# Fitting a minibinder to a helical face of dihydrofolate reductase

A protein surface that mixes hydrocarbon with charge asks two things of a partner: cover the nonpolar side chains, and leave the charged ones either paired or in water. This site on a bacterial dihydrofolate reductase posed that problem, with phenylalanine, leucine and valine lying beside lysine, arginine and glutamate along a helix and its neighbouring strands and loops.

Target sequence: MLYSFVVAVASNGVIGRDNAVPWKIPEDMAFFKRVTMGKPMVMGRRTWDSIGHPLPGRTSIVVTTQREWPAPDGVLVAHSLKEARFFSELAGTVHGVDETSIIGGAEIFREALPFTNRIYFTEVHADIEGDVLFPAFDRSEWVESFREDCKASGDNPHDYSFVILERATALAE

Starting 69-residue minibinder: RRVERLLRVATRYVPPSSLREAIRAIAKVLRFLGIFTEEEVEEVERLSYEEAMEKFEEAERRYPRRLRR

Predicted starting complex, target first:
């Protein structure tokens, strides 16, 4: 199973404010959908609250330490990241899919980074006010395999880039 | 076969002494994906490991839609 992040990050490291993405970039929403479609999709409860519903065509797995959390319809609840990986790999086996998308938030990214092979990293070229940051990581361990630079358009005032980062040395197991 | 791959996944996450945990996790995921009924989830709780694996394979064959191919 290959684990990948799907995330948009501002120039100052911000990924969220008040349980929401603090920008609207329709092209990034379309990219997110393309990358995650048909895959197991792992998220924390706060990220689930921000989305608010199961995304069609994906297996939504929500990680929470609250055993009493009333699971919404369309969500597979995991009580640890290990359990989320187990469910992801079972669902991937059933669907014949070898990739799982990890979509946040910051605590889930931090815990998953040691076993993640790829980051679908959208650079938002602005400093954005926010209280949730993407975790620090050693960029020298990662190779940029793809970059597409895009201009601000419509109601989005920010330039942005789609970047794919791949871990320089494949992780064992 | 797909069931053999499900077994290999289980051996990475669950020790051999916890086979019942593996069966429950597989049944839970198959139920969530619409391949298993609630009755089948309850049934596999009472089956041996090998009988439970046969049930999983049977349920997959009955499912008319190949999940993403």
């Amino acid at each position: 199973m290959l684990y990948s992040f799907v995330v948009a990050v501002a120039s100052n490291g911000v990924i969220g404010r008040d349980n929401a993405v603090p920008w609207k970039i329709p092209e990034d929403m379309a990219f997110f959908k393309r990358v995650t479609m048909g895959k197991p999709m792992v998220m924390g409860r706060r990220t689930w609250d921000s989305i608010g519903h199961p995304l069609p065509g994906r297996t939504s797995i929500v990680v929470t330490t609250q055993r009493e959390w009333p699971a919404p319809d369309g969500v597979l609840v995991a009580h640890s990241l290990k359990e989320a990986r187990f469910f992801s790999e079972l669902a991937g086996t059933v669907h014949g899919v070898d990739e799982t998308s990890i979509i946040g938030g910051a605590e889930i990214f931090r815990e998953a980074l040691p076993f993640t092979n790829r980051i679908y990293f959208t650079e938002v070229h602005a400093d954005i006010e926010g209280d949730v940051l993407f975790p620090a990581f050693d960029r020298s361990e990662w190779v940029e395999s793809f970059r597409e630079d895009c201009k601000a358009s419509g109601d989005n005032p920010h330039d942005y880039s789609f970047v794919i980062l791949e871990r320089a040395t494949a992780l064992a197991e | 076969r797909r069931v053999e791959r499900l077994l290999r996944v289980a051996t990475r996450y669950v020790p051999p002494s916890s086979l019942r945990e593996a069966i429950r996790a597989i049944a839970k995921v198959l139920r969530f994906l619409g391949i298993f009924t609630e009755e089948e989830v309850e049934e596999v709780e009472r089956l041996s490991y090998e009988e439970a694996m046969e049930k999983f394979e049977e349920a997959e064959r009955r499912y008319p839609r190949r999940l993403r191919r």

All the structures and outcomes here were computed, and none was measured at the bench.

In the starting model, binder helix 1 lay along target Phe86, Glu89, Leu90, Thr93 and Val94. Binder helix 2 shared part of that surface and reached across to target Thr59, Gly74, Val75 and Leu76. Each trial mutated the binder in the best design so far, initially this one.

## 1. Leu19Glu, Lys55Leu, Tyr63Arg and Arg66Glu

Leu19 sat in binder helix 2 and the others in helix 4, none in steady contact with the target. Grafting these mutations onto the starting design was predicted to loosen its grip greatly. The model could no longer place the binder with confidence. So much altered charge may have disturbed the binder's own helices, but the contacts offered no explanation.

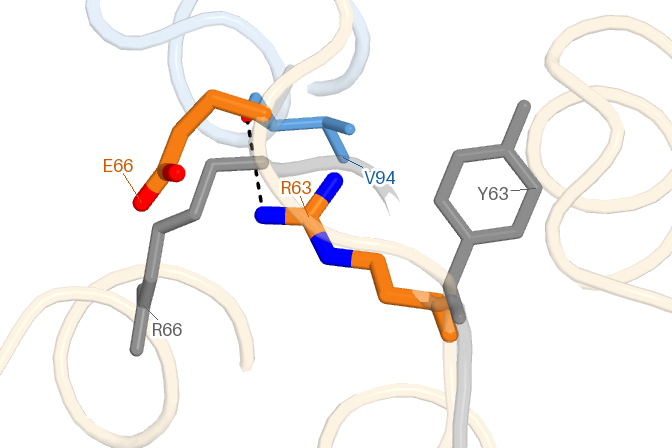
Tyr63Arg and Arg66Glu near target Val94, with old side chains in gray, new ones in orange and target residues in blue. Throughout, dashed lines are the polar contacts of just the one model drawn; the text counts only contacts that most of the models share.

## 2. Arg12Asn, Phe32Met, Glu60Trp and Arg68Val

Binder Arg12 formed a salt bridge with target Glu89, while Phe32 covered target Thr59, Gly74, Val75 and Leu76. Glu60 and Arg68 had no regular partners. The mutations left a much weaker predicted binder, with no reliable docking position. Asparagine cannot form a salt bridge and methionine is more flexible than a ring, but neither could be singled out.

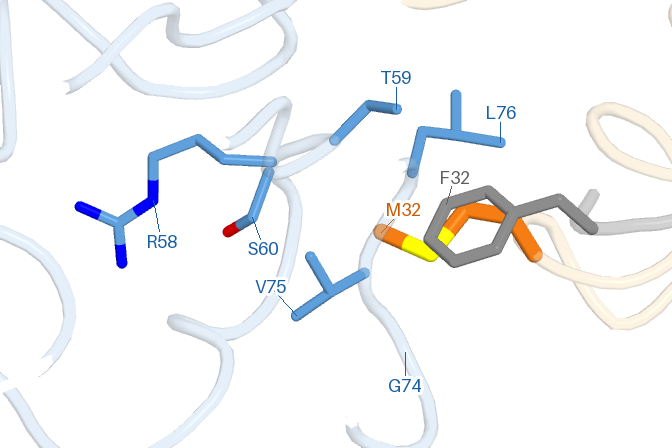
Phe32Met beside target Thr59, Gly74, Val75 and Leu76.

## 3. Glu57Ala

Glu57, in binder helix 4, made no lasting contact with the target. The prediction for Glu57Ala was reduced binding. Alanine also stayed clear, yet binder Arg2 lost its hydrogen bond to the backbone of target Val94. Any effect was presumably indirect.

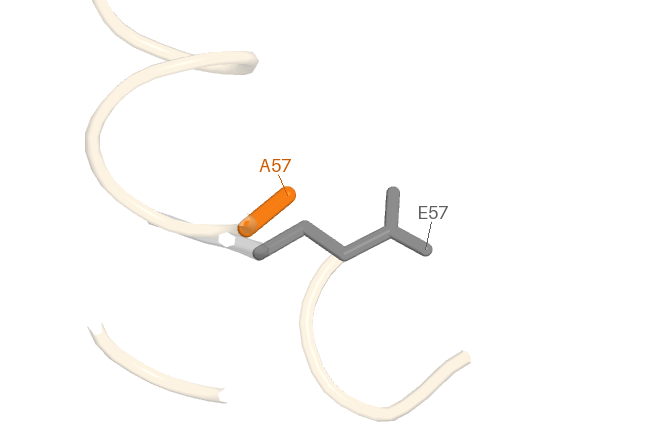
Glu57Ala, with no target residue close enough to be drawn.

## 4. Ala25Ser

Ala25, in binder helix 2, rested against target Phe86. The serine variant was expected to bind less avidly than the best design so far. Ser25 still touched the ring, but binder Val29 lost target Ala91. A hydroxyl beside a nonpolar ring may have carried a cost in this setting.

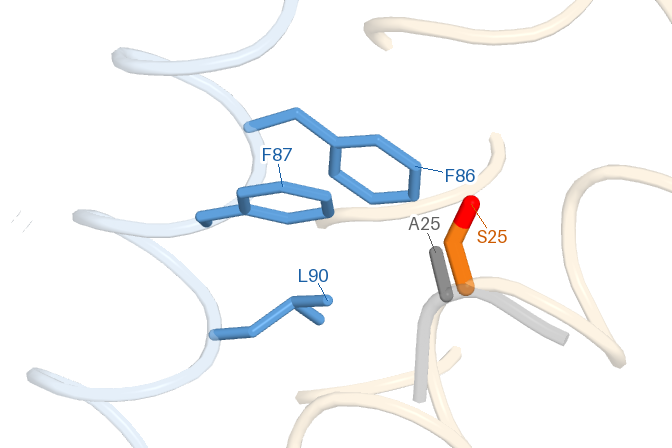
Ala25Ser with target Phe86, Phe87 and Leu90.

## 5. Ala10Ser, Tyr13Trp, Val29Arg and Leu67Phe

Binder Ala10 touched target Phe86. Tyr13 lay against target Lys82, Arg85, Phe86 and Glu89, hydrogen bonding to the last. Val29 met target Phe87, Leu90 and Ala91, and Leu67 grazed target His95. With these mutations included, the binder was predicted to fall far short of the starting design, and its placement became uncertain. Val29Arg was my chief suspect, since it put a long, charged side chain on a nonpolar patch, though it was never tested alone.

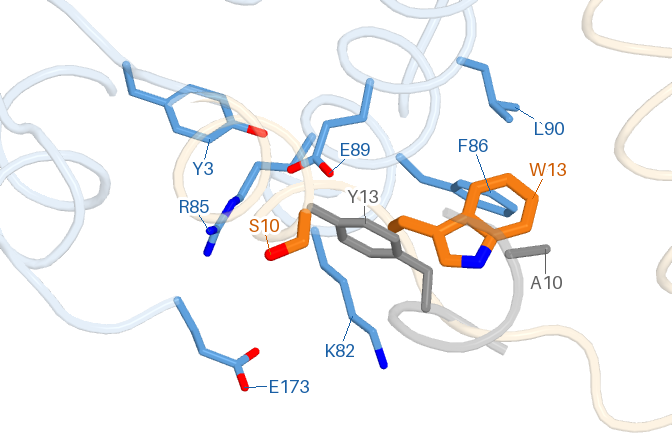
Tyr13Trp and Ala10Ser, superposed on the earlier pose, near target Lys82, Arg85, Phe86 and Glu89.

## 6. Arg12Gln, Leu30Phe and Arg68Ile

Binder Arg12 paired with target Glu89, Leu30 brushed target Val94, and Arg68 had no steady partner. My reading of the prediction was that these mutations weakened binding. Neither Gln12 nor Phe30 held a contact, and Ile68 only skimmed target Val94, His95 and Gly96. Binder Ala10 gained target Leu90 and Val14 gained target Arg85, but Arg2 let go of target Thr93 and Val94. Losing polar anchors at both ends of helix 1 probably outweighed the new packing.

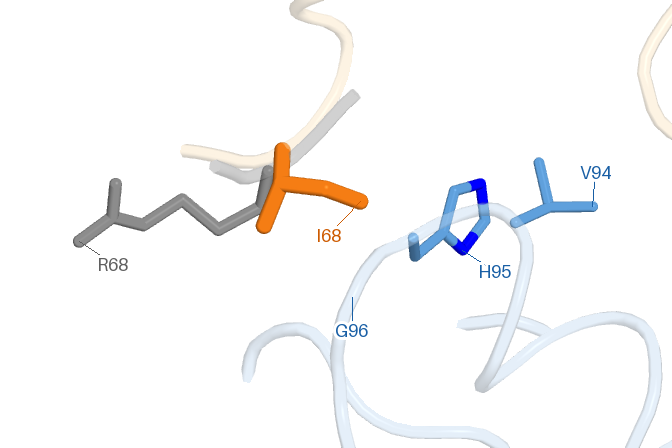
Arg68Ile near target Val94, His95 and Gly96.

## 7. Phe32Asn

The ring of binder Phe32 lay over target Thr59, Gly74, Val75 and Leu76. Putting asparagine there loosened the modelled grip severely, and no convincing complex emerged. This mutation came alone, so the loss belonged to position 32. An amide is costly to take out of water and probably made a poor cover for this largely nonpolar patch.

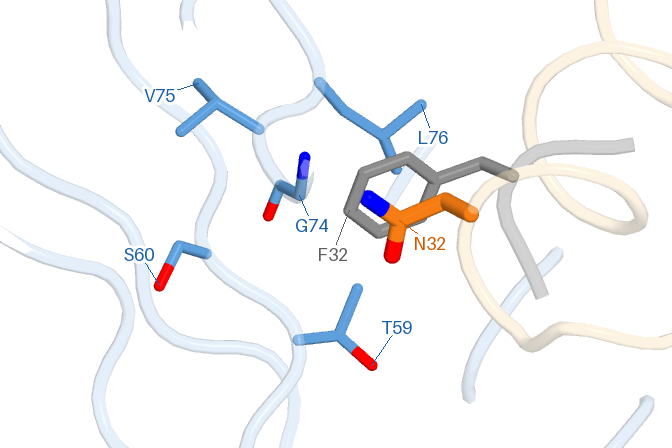
Phe32Asn beside target Thr59, Gly74, Val75 and Leu76.

## 8. Ala25Ser, Phe32Val, Ser48Thr and Arg66Ala

Binder Ala25 touched target Phe86, and Phe32 covered the patch around target Leu76. Ser48, in a loop, and Arg66, in helix 4, had no consistent contacts. These mutations made a stronger predicted binder, and all were carried forward.

Ser25 kept target Phe86, Val32 packed against target Gly74 and Leu76, and Thr48 and Ala66 stayed off the interface. Binder Leu6 gained target Val94, Val29 gained target Leu76 and Leu33 gained target Thr59, while Lys28 lost target Phe87. A smaller, still nonpolar residue at 32 may have let helix 2 settle differently. No mutation could claim the credit, and Ala25Ser had been unfavorable alone.

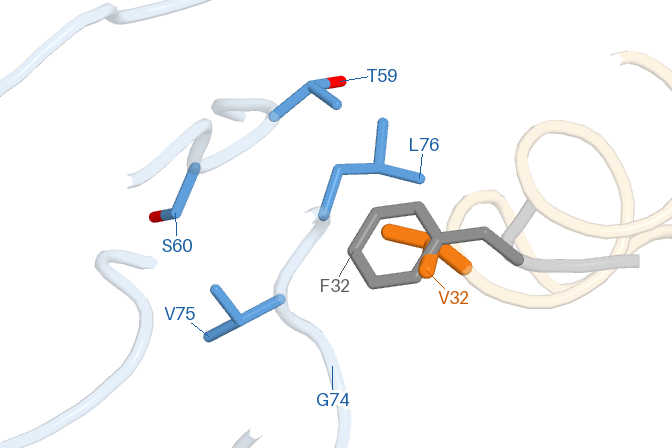
Phe32Val beside target Thr59, Gly74, Val75 and Leu76.

## 9. Val9Leu, Tyr13His, Leu30Arg and Leu33Arg

Binder Val9 met target Phe86, Glu89 and Leu90, and Tyr13 hydrogen bonded to target Glu89. Leu30 grazed target Val94, while Leu33 lay against target Thr59, Val94 and His95. The computed verdict was sharply reduced binding, without a trustworthy pose. The arginines brought charge to nonpolar contacts, and histidine lacks tyrosine's reach, so there were several plausible causes.

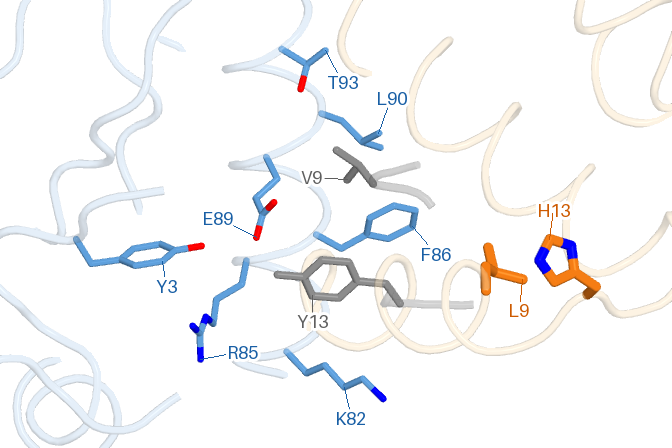
Tyr13His and Val9Leu, superposed on the earlier pose, near target Arg85, Phe86, Glu89 and Leu90.

## 10. Val32Ala

Binder Val32 touched target Gly74 and Leu76. The alanine variant was expected to bind less avidly than the best design so far. Ala32 reached only Leu76, and across the interface binder Tyr13 lost target Lys82, Arg85 and its hydrogen bond to Glu89. New contacts, binder Arg5 on target Thr93 and a salt bridge from binder Arg31 to target Asp73, did not compensate. A methyl group was probably too little to fill the space, letting the binder shift.

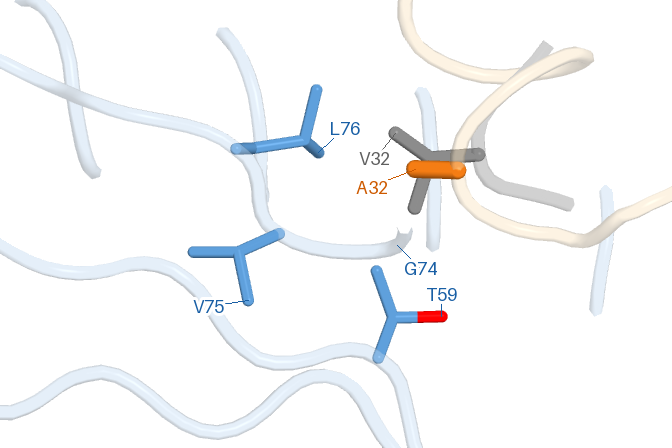
Val32Ala beside target Gly74 and Leu76.

## 11. Arg8Glu

Arg8 sat in binder helix 1 without a steady target partner. With Arg8Glu included, the binder was predicted to outbind the best design so far, and the mutation was kept. Glu8 made no regular contact either. Binder Arg5 gained target Thr93 and Pro64 gained target His95, while Leu6 lost target Val94. Glutamate may have steadied this arginine-rich helix by pairing with binder Arg5 or Arg12, though the target contacts could not establish that.

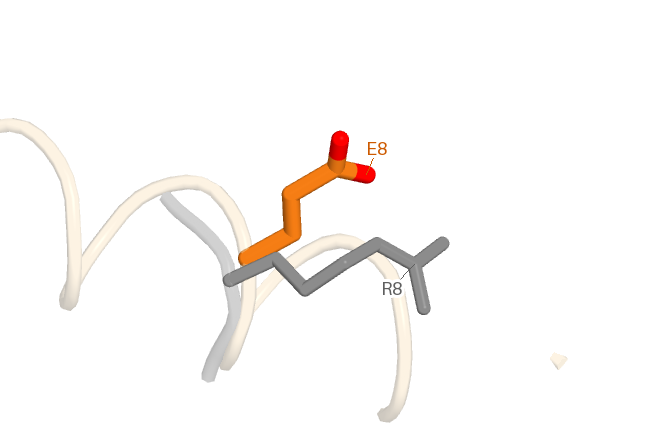
Arg8Glu, with no target residue near enough to be drawn.

## 12. Val14Leu, Glu60Met and Arg68His

Val14, in the loop after binder helix 1, touched target Phe86, while Glu60 and Arg68 had no stable contacts. I read the prediction as leaving binding about unchanged, and the mutations were not adopted. Leu14 kept Phe86 and His68 remained free. Binder Met60, Leu6 and Leu30 all gained target Val94, but Leu33 lost target Ala91 and Pro64 lost target His95. The gains and losses may simply have cancelled.

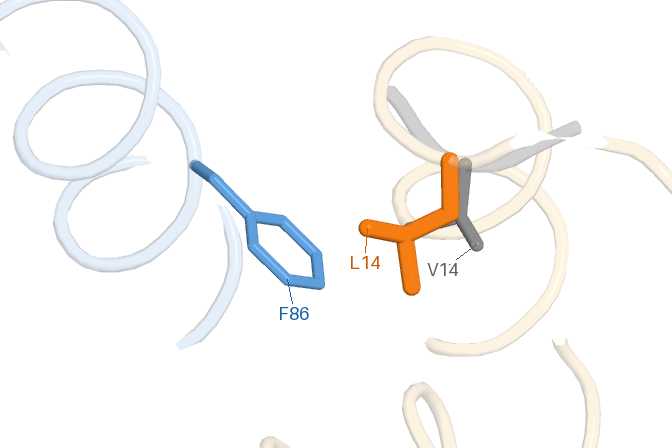
Val14Leu against target Phe86.

## 13. Ala10Tyr

Ala10, in binder helix 1, packed against target Phe86. Grafting in tyrosine was predicted to loosen the grip markedly. Tyr10 still touched Phe86 and binder Ile35 gained target Val94, but binder Val9 and Ile26 both lost target Leu90, and Arg5 lost target Thr93. The ring probably acted as a wedge where only a small side chain fitted.

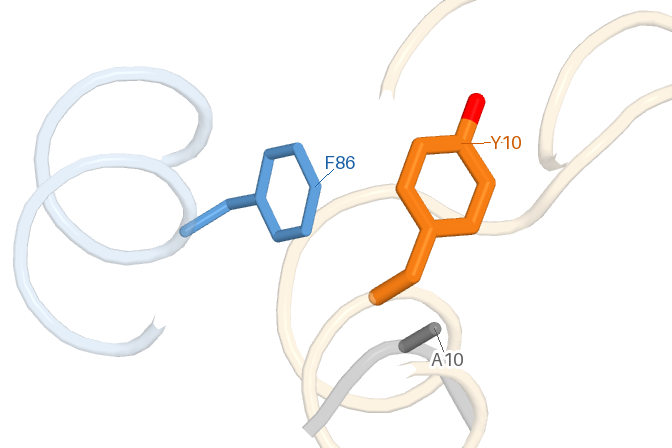
Ala10Tyr against target Phe86.

## 14. Ala22Leu

Ala22, in binder helix 2, had no persistent contact with the target. Ala22Leu left a far weaker binder in the model. Leucine gained no steady contact, while binder Ile26 lost target Leu90 and Val29 lost target Ala91. The added bulk may have displaced helix 2 by crowding the binder's own packing.

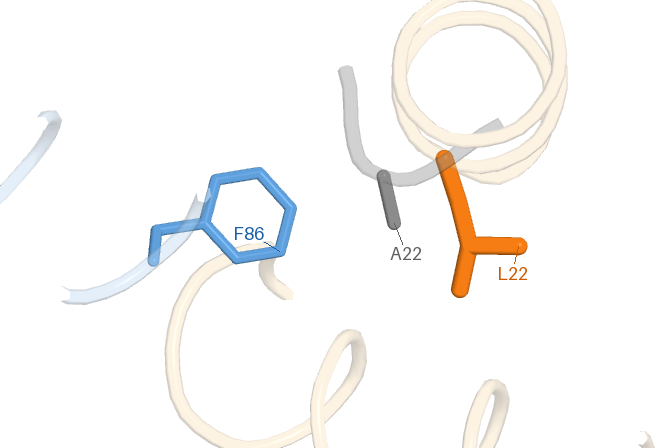
Ala22Leu near target Phe86.

## 15. Val14Leu, Ile35Val and Arg65Glu

Binder Val14 touched target Phe86, Ile35 in the loop after helix 2 brushed target Val94, and Arg65 in helix 4 had no regular partner. The predicted call was enhanced binding, and this became the best design so far. Leu14 stayed on Phe86, while Val35 and Glu65 made no steady contacts. Binder Ile26 lost target Leu90 and Pro64 lost target His95, so the contacts did not explain the gain. Val14Leu had also been part of the neutral set in trial 12 and could not be credited alone.

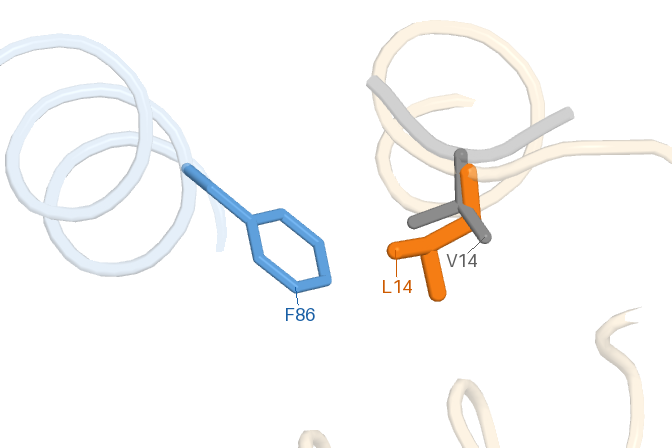
Val14Leu beside target Phe86.

## 16. Tyr13Trp, Ser25Ala and Glu38Pro

Binder Tyr13 lay against target Arg85, Phe86 and Glu89, with a hydrogen bond to the glutamate. Ser25 touched target Phe86, and Glu38 in helix 3 was off the interface. The variant was expected to bind less avidly than the best design so far. Yet Trp13 kept tyrosine's contacts and added target Lys82, Ala25 kept Phe86, and Pro38 stayed clear. Proline may have strained helix 3, but the interface itself showed no cause.

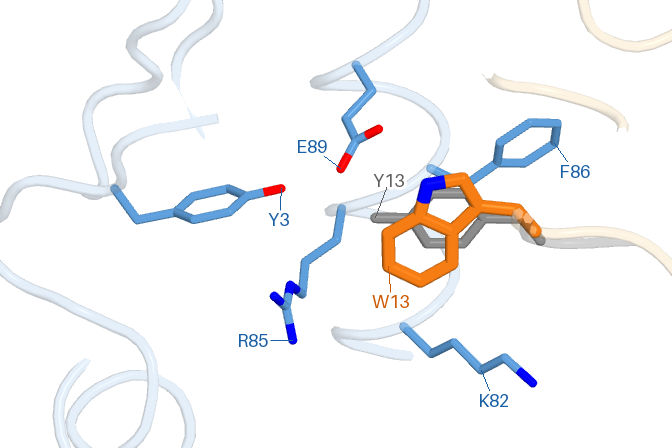
Tyr13Trp with target Lys82, Arg85, Phe86 and Glu89.

## 17. Ser18Pro, Glu57Ala and Tyr63Arg

Binder Ser18, in a loop, and Glu57 had no steady contacts, whereas Tyr63 by now packed against target Val94. With these mutations included, the binder was predicted to underperform badly, and it found no dependable position. Arginine was probably a poor partner for valine, but Glu57Ala had been unfavorable alone and proline could have reshaped the loop.

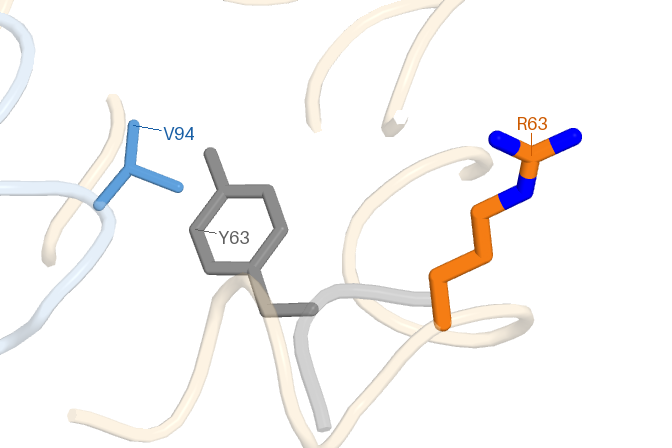
Tyr63Arg, superposed on the earlier pose, near target Val94.

## 18. Ser25Tyr, Val32Asp and Tyr63Lys

Binder Ser25 touched target Phe86, Val32 covered target Gly74, Val75 and Leu76, and Tyr63 met target Val94. I took the prediction to mean greatly weakened binding, and the model settled on no clear arrangement. Tyrosine may have crowded Phe86, while aspartate and lysine put charges on nonpolar surfaces. The result agreed with Phe32Asn, although it isolated none of these mutations.

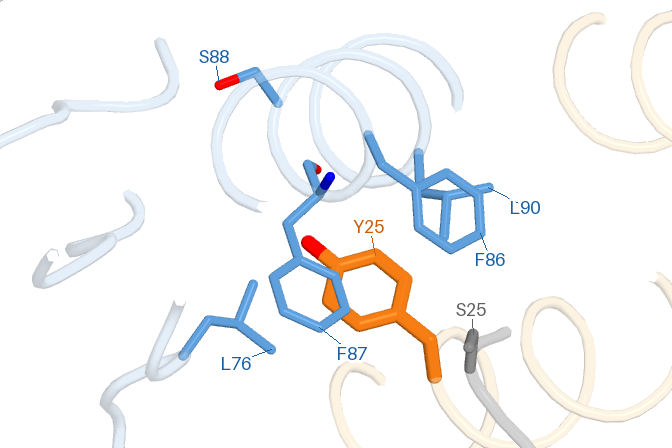
Ser25Tyr, superposed on the earlier pose, near target Phe86, Phe87 and Leu90.

## What this target wants from a binder

The best design overall came from trial 15 and carried Arg8Glu, Val14Leu, Ala25Ser, Phe32Val, Ile35Val, Ser48Thr, Arg65Glu and Arg66Ala. It was predicted to bind far better than the start, with a confidently modelled interface.

Final sequence: RRVERLLEVATRYLPPSSLREAIRSIAKVLRVLGVFTEEEVEEVERLTYEEAMEKFEEAERRYPEALRR

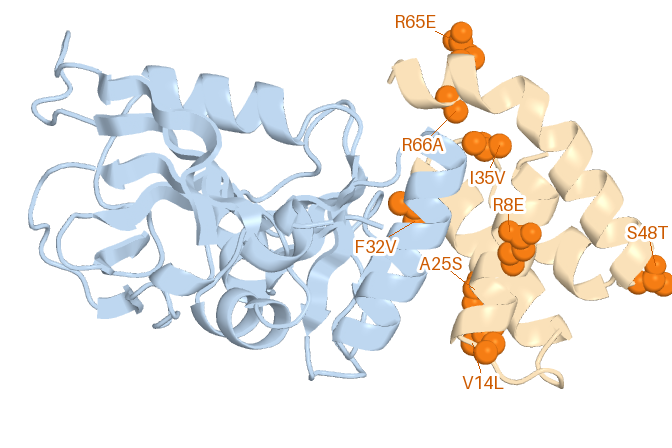
The final complex, with the target in pale blue, the binder in pale orange and side chains that differ from the start as orange spheres.

The predictions favored a nonpolar centre, with binder Leu6, Val9, Leu14, Val29 and Leu33 covering target Phe86, Leu90, Ala91 and Val94. At binder position 32 they favored a hydrophobic side chain over target Gly74, Val75 and Leu76: valine served, alanine seemed too small, and asparagine was very poor. Binder Tyr63 and Leu67 added cover at target Val94 and His95.

At the edges, the favored designs kept binder Arg12 and Tyr13 paired with target Glu89, and binder Arg2 bonded to the backbone of target Val94. Away from direct contact, glutamate was preferred to arginine at binder position 8 and to alanine at 57.

The predictions argued against bulk at binder positions 10 and 22. On less certain evidence, since those mutations came in groups, they also favored keeping position 25 small, retaining the charge at 12, and avoiding charged side chains at 29, 32, 33 and 63.